Ranking minibinder variants against a Chloroflexota protein

The target is a DNA primase/nucleoside triphosphatase C-terminal domain-containing protein from Chloroflexota.

Target sequence: MSTIEERRFSHALTRFLEQECVRGAQYSIADEQLFLRFRAFWKQASEGCEHPALLGQFRVGLAQRGFQAVPDGKKPLWIGLTLRGQKHKSQREKKSSSHIQQA

Starting binder: MDKEAEEFLKKNYPELYKFVEESVKKDPKRLKKLQKILLKRAGKAADSDDGFLVFMAIQSIIPRGEKEALAN

This is the structural model for those sequences.
């Protein structure tokens, strides 16, 4: 059992939630979308040379932090959080929307 | 709130749902052991969408049932 690996994963997940996510009762996000973003975050932090982020670890880590996932059809949907894009977009759009994301 | 999770479990895993429901009613102490077992096994089960949704549905049912039993 690797206590060091558990601590690294936990720290990375916490940082991901702080830097890339926003919380709110009205938010939701597809599990696949959230995990792909976390995988990119994890890869960037470690250059992809260590344990790859495992989907099961990611899901259990969020569940242990009290986040809930519900079925949306046959796919998991996380409720109460989403990615930062919309609120950061509001602040960034002070600059006349020169970085417009395609809908 | 958790009705969709219950419906998912009833629809796709009816025998498991029945087992969980009966465990909630018969033995509240067994629910804590079940929660620990589910968390321990969740790492492997959570790799699949179905396994993860089953895990989350059971977790949603178990804490609520245990709290209701204790409140009474």
């Amino acid at each position: 059992m690797s206590t060091i690996e558990e601590r690294r994963f936990s720290h990375a997940l916490t940082r991901f939630l702080e830097q890339e996510c926003v919380r709110g009762a009205q938010y939701s996000i597809a599990d696949e979308q959230l995990f792909l973003r976390f995988r990119a975050f994890w890869k960037q932090a470690s250059e992809g040379c260590e344990h790859p982020a495992l989907l099961g670890q990611f899901r259990v880590g969020l569940a242990q932090r009290g986040f809930q996932a519900v079925p949306d059809g046959k796919k998991p949907l996380w409720i109460g959080l989403t990615l930062r894009g919309q609120k950061h977009k509001s602040q960034r759009e002070k600059k006349s929307s020169s970085h417009i994301q395609q809908a | 709130m958790d009705k969709e999770a219950e419906e998912f479990l009833k629809k796709n895993y009816p025998e498991l749902y029945k087992f969980v429901e009966e465990s909630v009613k018969k033995d509240p102490k067994r629910l804590k052991k079940l929660q620990k077992i589910l968390l321990k096994r969740a790492g492997k089960a959570a790799d699949s969408d179905d396994g993860f949704l089953v895990f989350m549905a059971i977790q949603s049912i178990i804490p609520r049932g245990e709290k209701e039993a204790l409140a009474n």

Nothing here is measured in a laboratory: both the structures and the effects of the mutations are computed.

1. The binder's L53 rests against target P71 and P76. What does L53→V do? Prediction: affinity falls, so the starting design remains the incumbent, the best so far and the basis for the next step. No reliable bound pose emerges; valine may be too short to reach both prolines.

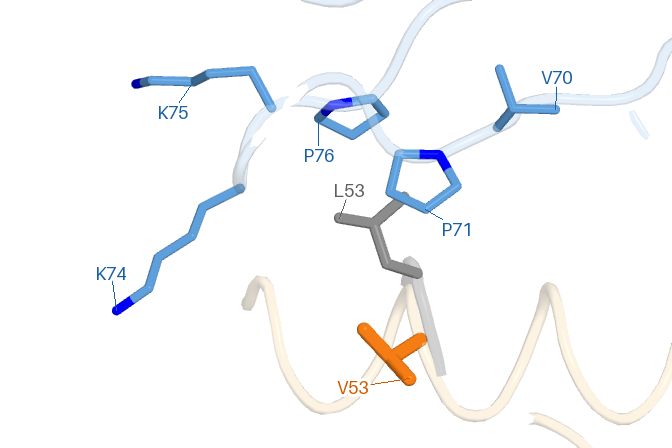
L53→V near target P71 and P76, with the old side chain gray, the new one orange and target residues blue. Only one of the repeated predictions is pictured each time, with dashes for its possible hydrogen bonds; some don't hold up in repeat predictions, and the text doesn't count them.

2. Binder D47 hydrogen-bonds to the backbone of target G56. Does removing its charge with D47→N matter? Prediction: affinity holds about level, and D47 stays. Asparagine makes the same bond, which apparently needs no charge.

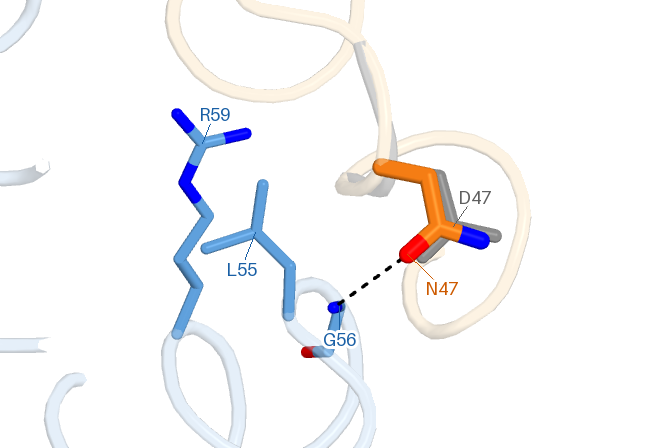
D47→N beside target L55, G56 and R59.

3. E66, in the binder's fourth helix, has no lasting contact with the target. What comes of E66→F? Prediction: affinity is essentially unchanged, and the incumbent stands. The ring finds no steady partner either.

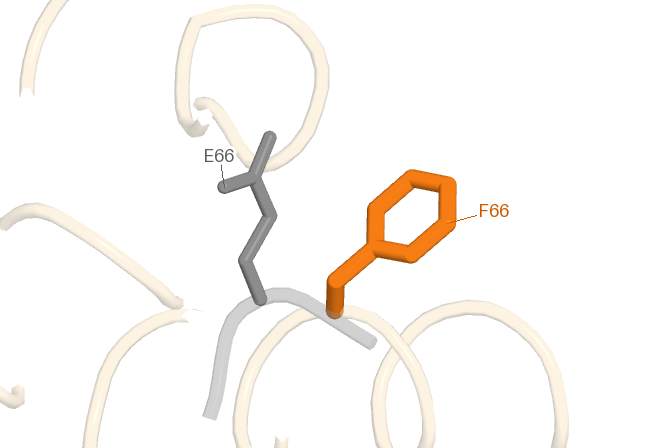
E66→F, with no target residue near enough to draw.

4. Binder M1 lies against target Q68, while binder E4 grazes target P71. How does M1→S + E4→K fare? Prediction: affinity rises, and both mutations carry forward. S1 only brushes target V70, but K4 settles against P71, perhaps through lysine's long hydrocarbon stem. This step cannot divide the credit between them.

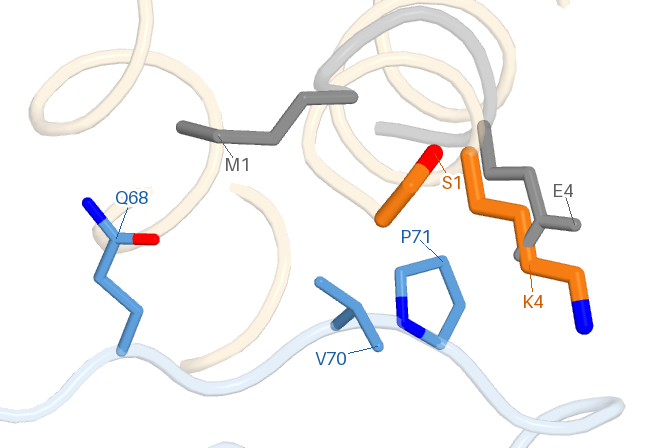
M1→S + E4→K near target Q68, V70 and P71.

5. Binder A46 touches target G56 and bonds through its backbone to target R59. Binder D49 forms salt bridges with target R59 and K75 and touches P76, but sits near the target's like-charged D31. What follows from A46→Q + D49→L? Prediction: affinity falls sharply, and the pair is dropped. The binder cannot be placed with confidence. Lost salt bridges or crowding at position 46 could be responsible.

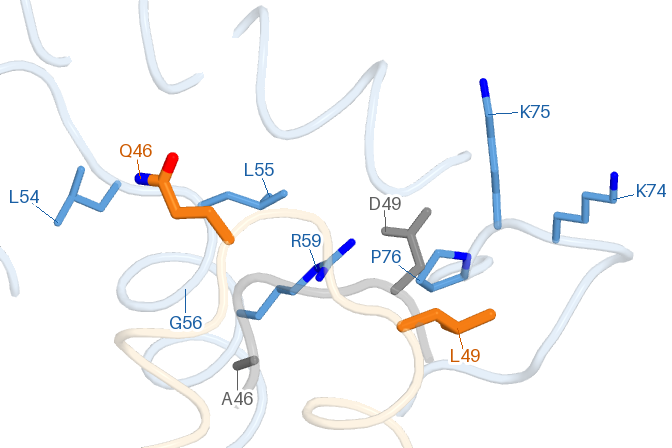
A46→Q + D49→L near target G56, R59, K75 and P76.

6. G43, in the binder's third helix, scarcely reaches target G56 and V60. What happens with G43→I? Prediction: affinity stays about the same, so glycine remains. Isoleucine fits against target G56, Q57 and V60, yet the added contact brings no clear benefit here.

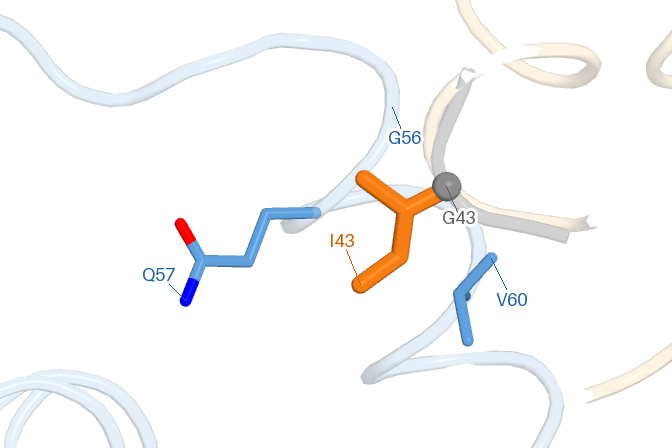
G43→I facing target G56, Q57 and V60.

7. Binder A5 skims target P71, and binder F55 skims target A63. What does A5→M + F55→I bring? Prediction: affinity falls, and neither is kept. With no dependable pose, the contacts cannot say which mutation is responsible.

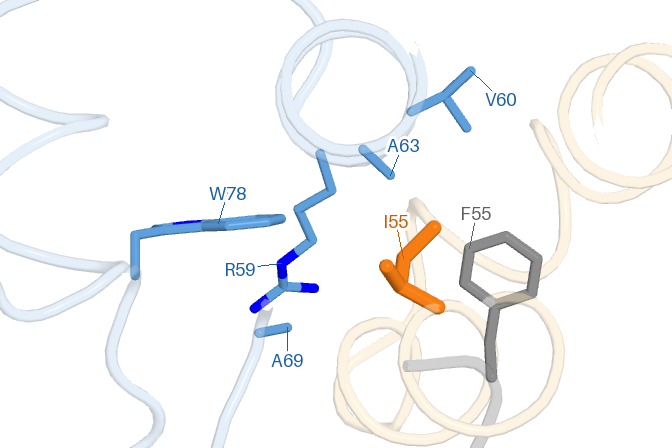
F55→I near target R59, V60, A63, A69 and W78.

8. Binder F52 nestles among target R59, A69, P76 and W78, and its neighbor L53 covers target P71 and P76. How does F52→G + L53→I compare? Prediction: affinity falls, leaving the incumbent in place. The binder adopts a different pose, with G52 faintly touching target R59, K74 and P76, and I53 just reaching K74. Losing the aromatic ring is a plausible cause, though position 53 may contribute.

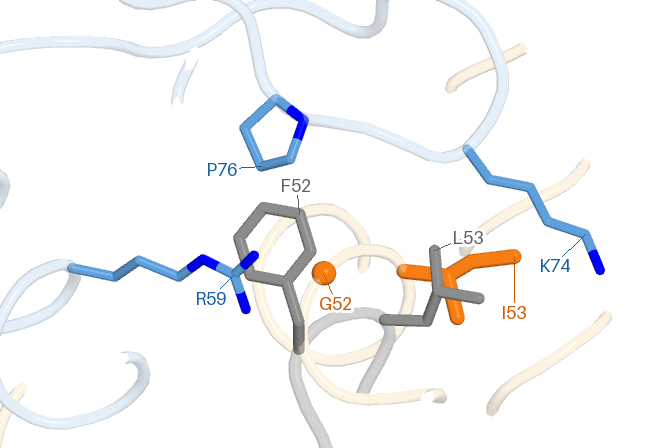
F52→G + L53→I near target R59, K74 and P76, with the old binder laid onto the new pose.

9. Binder F55 has only glancing contact with target A63. What does F55→I do alone? Prediction: affinity falls, and F55 stays. The pose is again uncertain, so contacts offer no explanation, but this mutation could account for step 7 without A5→M.

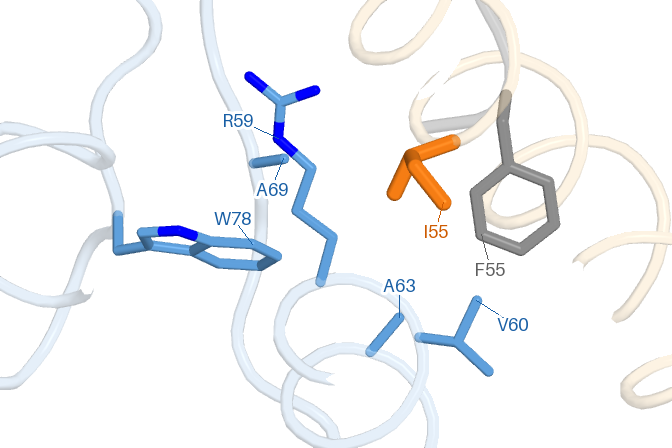
F55→I beside target R59, V60, A63, A69 and W78.

10. Binder P63, in the fourth helix, makes no steady target contact. Does P63→K matter? Prediction: affinity rises, giving a new incumbent. K63 also stays off the target, while binder L53 gains contact with target V70. Proline disrupts helical hydrogen bonding, so replacing it may steady the helix that carries binder residues 52 to 56.

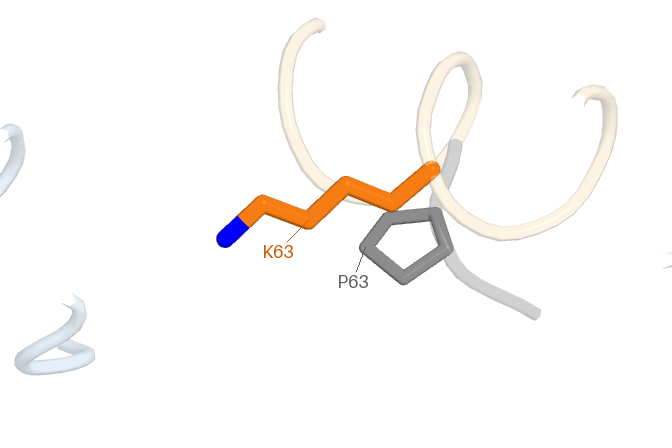
P63→K, with no target residue close enough to show.

11. With K63 present, binder F55 rests on target A63. How does F55→I fare in this setting? Prediction: affinity falls, and the mutation is set aside. I55 meets target R59 and V60 in a shifted pose, and binder Q35 and K36 bond to target A63 and Q64, respectively. However, binder F8 leaves target P71 and binder D47 loses its backbone bond to target R59; these losses may outweigh the gains.

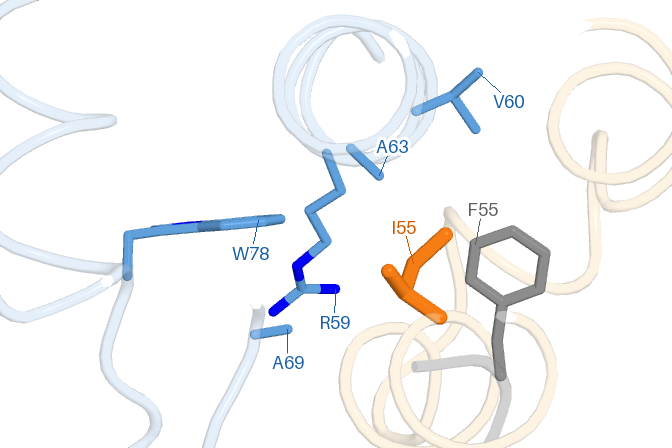
F55→I shown with target R59, V60, A63, A69 and W78.

12. Binder K4 lies across target V70 and P71. What does the reversal K4→E do? Prediction: affinity hardly moves, and K4 is retained. Glutamate keeps only the V70 contact. Charge seems unimportant here, hinting that M1→S matters more in step 4, although the background differs.

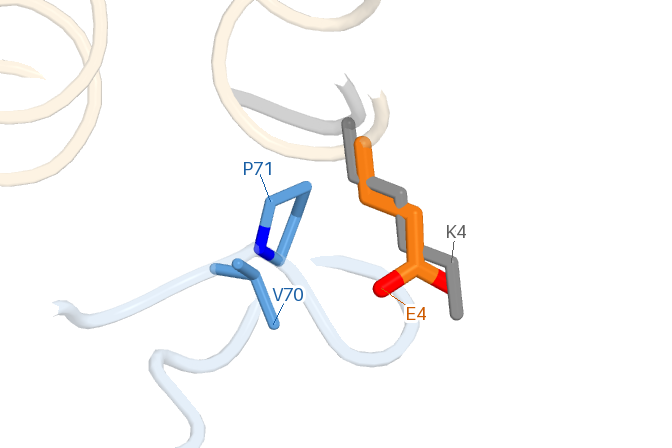
K4→E next to target V70 and P71.

13. L39, in the binder's third helix, presses on target V60 and Q64. What about L39→I? Prediction: affinity is about even, so leucine stays. Isoleucine touches the same residues, suggesting that either hydrophobic shape serves.

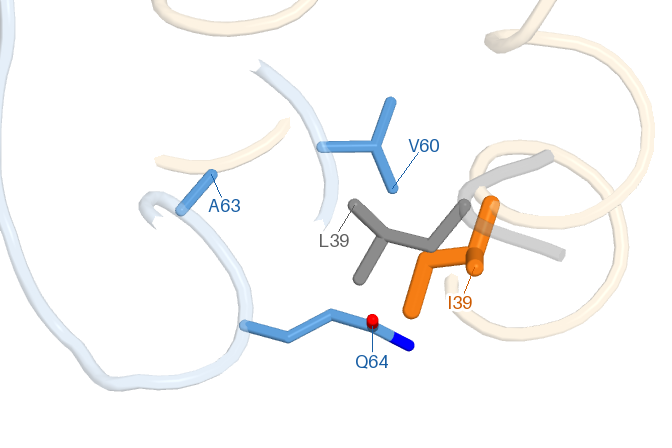
L39→I near target V60, A63 and Q64.

14. Binder G43 still only grazes target G56 and V60. What does G43→I do alongside K63? Prediction: affinity rises, and I43 joins the incumbent. It covers target G56, Q57 and V60, while binder F55 gains target V60 and binder F8 loses target P71. Burying this helical surface probably helps, but I43 has the same partners in step 6, so they do not explain why the benefit depends on P63→K.

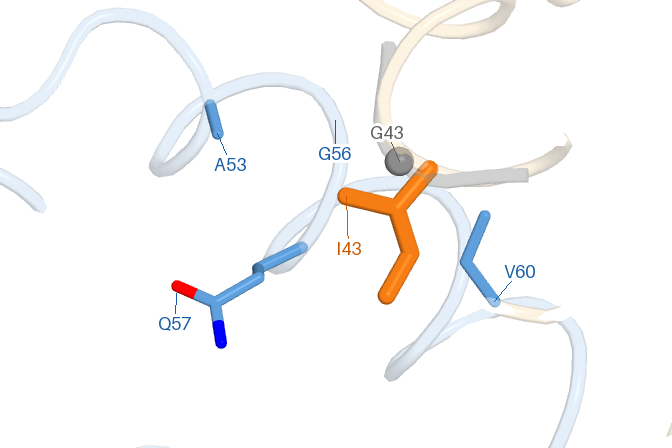
G43→I beside target A53, G56, Q57 and V60.

15. Binder S1 has no regular target partner; binder D49 pairs with target R59, touches P76 and lies near D31. What results from S1→R + D49→S? Prediction: affinity falls steeply, and both are discarded. R1 finds no steady contact, while S49 keeps P76 and hydrogen-bonds to R59. Losing the salt bridge probably costs more than relieving repulsion from D31 returns, though neither mutation is tested alone.

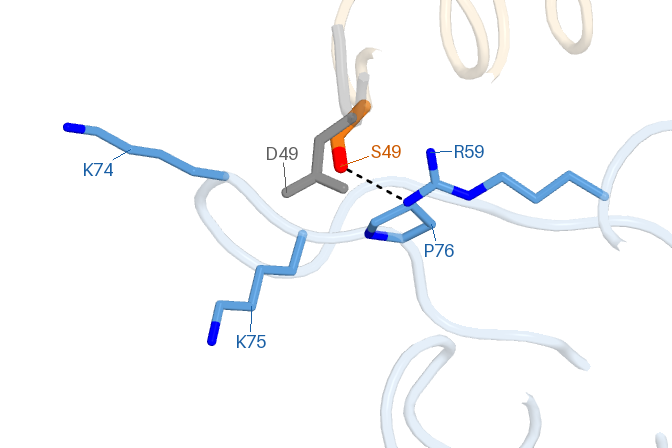
D49→S near target R59, K74, K75 and P76.

16. Binder F8 lightly touches target P71, and binder I43 spans target G56, Q57 and V60. Where does F8→V + I43→V lead? Prediction: affinity falls a long way, and the incumbent holds. No trustworthy pose appears. The smaller side chains might weaken the binder's fold, its interface or both.

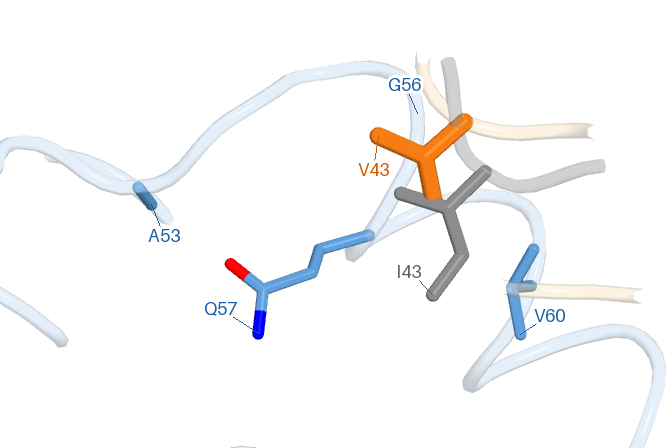
I43→V facing target A53, G56, Q57 and V60.

17. Binder D2 just reaches target Q68. What is the effect of D2→E? Prediction: affinity shows little change, and D2 stays. The longer glutamate lies against Q68 and hydrogen-bonds to it, and binder F8 regains target P71. A bond from a flexible chain end may be worth little in competition with water.

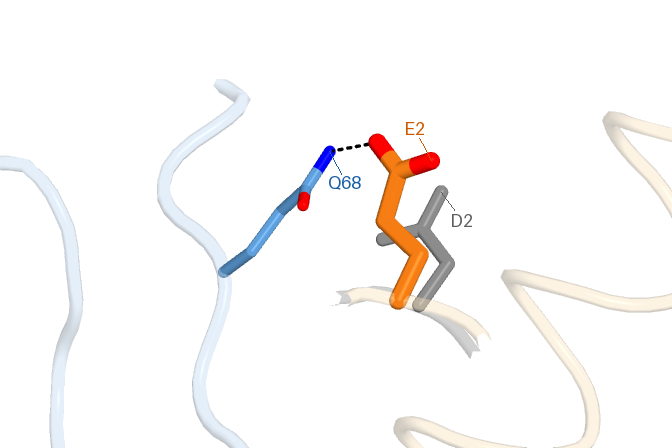
D2→E beside target Q68.

18. With I43 present, binder F55 contacts target V60 and A63. What does F55→I do here? Prediction: affinity rises, and the mutation is kept. The pose shifts, seating I55 among target R59, V60, A69 and W78. Binder Q35 and K36 bond as in step 11, binder K4 leaves target V70 and P71, and binder D47 loses its backbone bond to target R59. Only G43→I separates this variant from that of step 11, so I43 may help I55 reach A69 and W78.

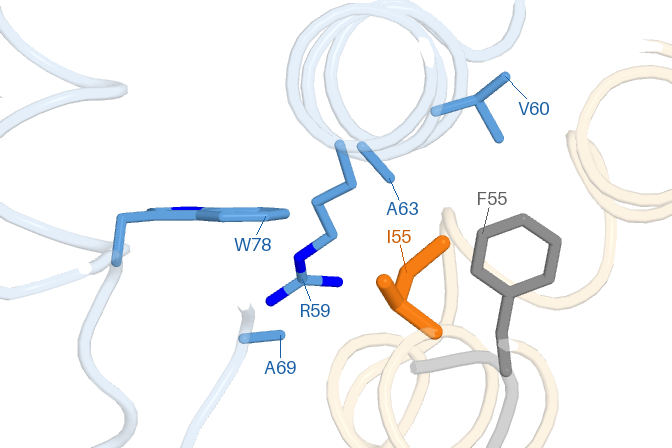
F55→I among target R59, V60, A63, A69 and W78.

The best design overall is that of step 18, carrying M1→S + E4→K + G43→I + F55→I + P63→K. Its predicted affinity is far above that of the start, and its interface is modelled with confidence.

Final binder: SDKKAEEFLKKNYPELYKFVEESVKKDPKRLKKLQKILLKRAIKAADSDDGFLVIMAIQSIIKRGEKEALAN

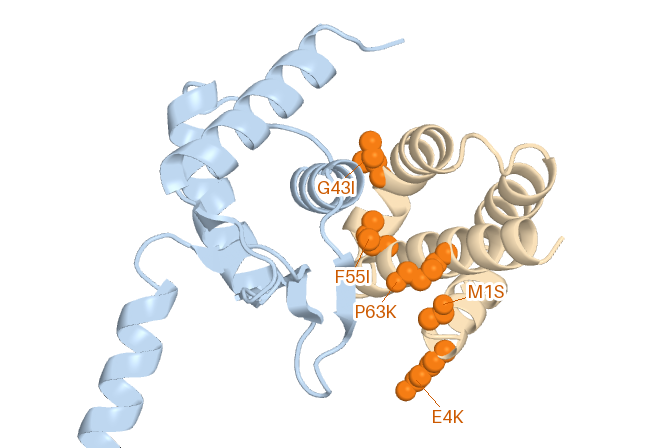
The final complex, with the target pale blue, the binder pale orange and side chains that differ from the start as orange spheres.

The predictions favor a binder that lays hydrophobic side chains across the target's helix from G56 to Q64 and the neighboring strands. On the binder, that means leucine or isoleucine at 39 and isoleucine at 43 over target V60, isoleucine at 55 reaching target A69 and W78, F52 against target P76 and W78, and M56 against target A69 and P71. These choices are linked: I43 helps only after lysine replaces the binder's P63, and I55 only once I43 is also present.

Polar contacts surround this patch. The backbones of binder A46 and S48 hold target R59, and position 47, as aspartate or asparagine, bonds to the backbone of target G56. In the final model, binder Q35, K36 and Q59 bond to the target's A63, Q64 and F67 to A69, respectively, and binder K40 pairs with target E6, though no step tests these positions.

The predictions disfavor shortening binder L53 and, on the less certain evidence of paired mutations, removing the ring at 52, shrinking 8 and 43, or enlarging 46 and neutralizing 49. The cautions on 49 and 53 come from before the pose shifts, and neither is a main contact afterward. Changes at the margins, at binder positions 2, 4 and 66, do little on their own for predicted affinity.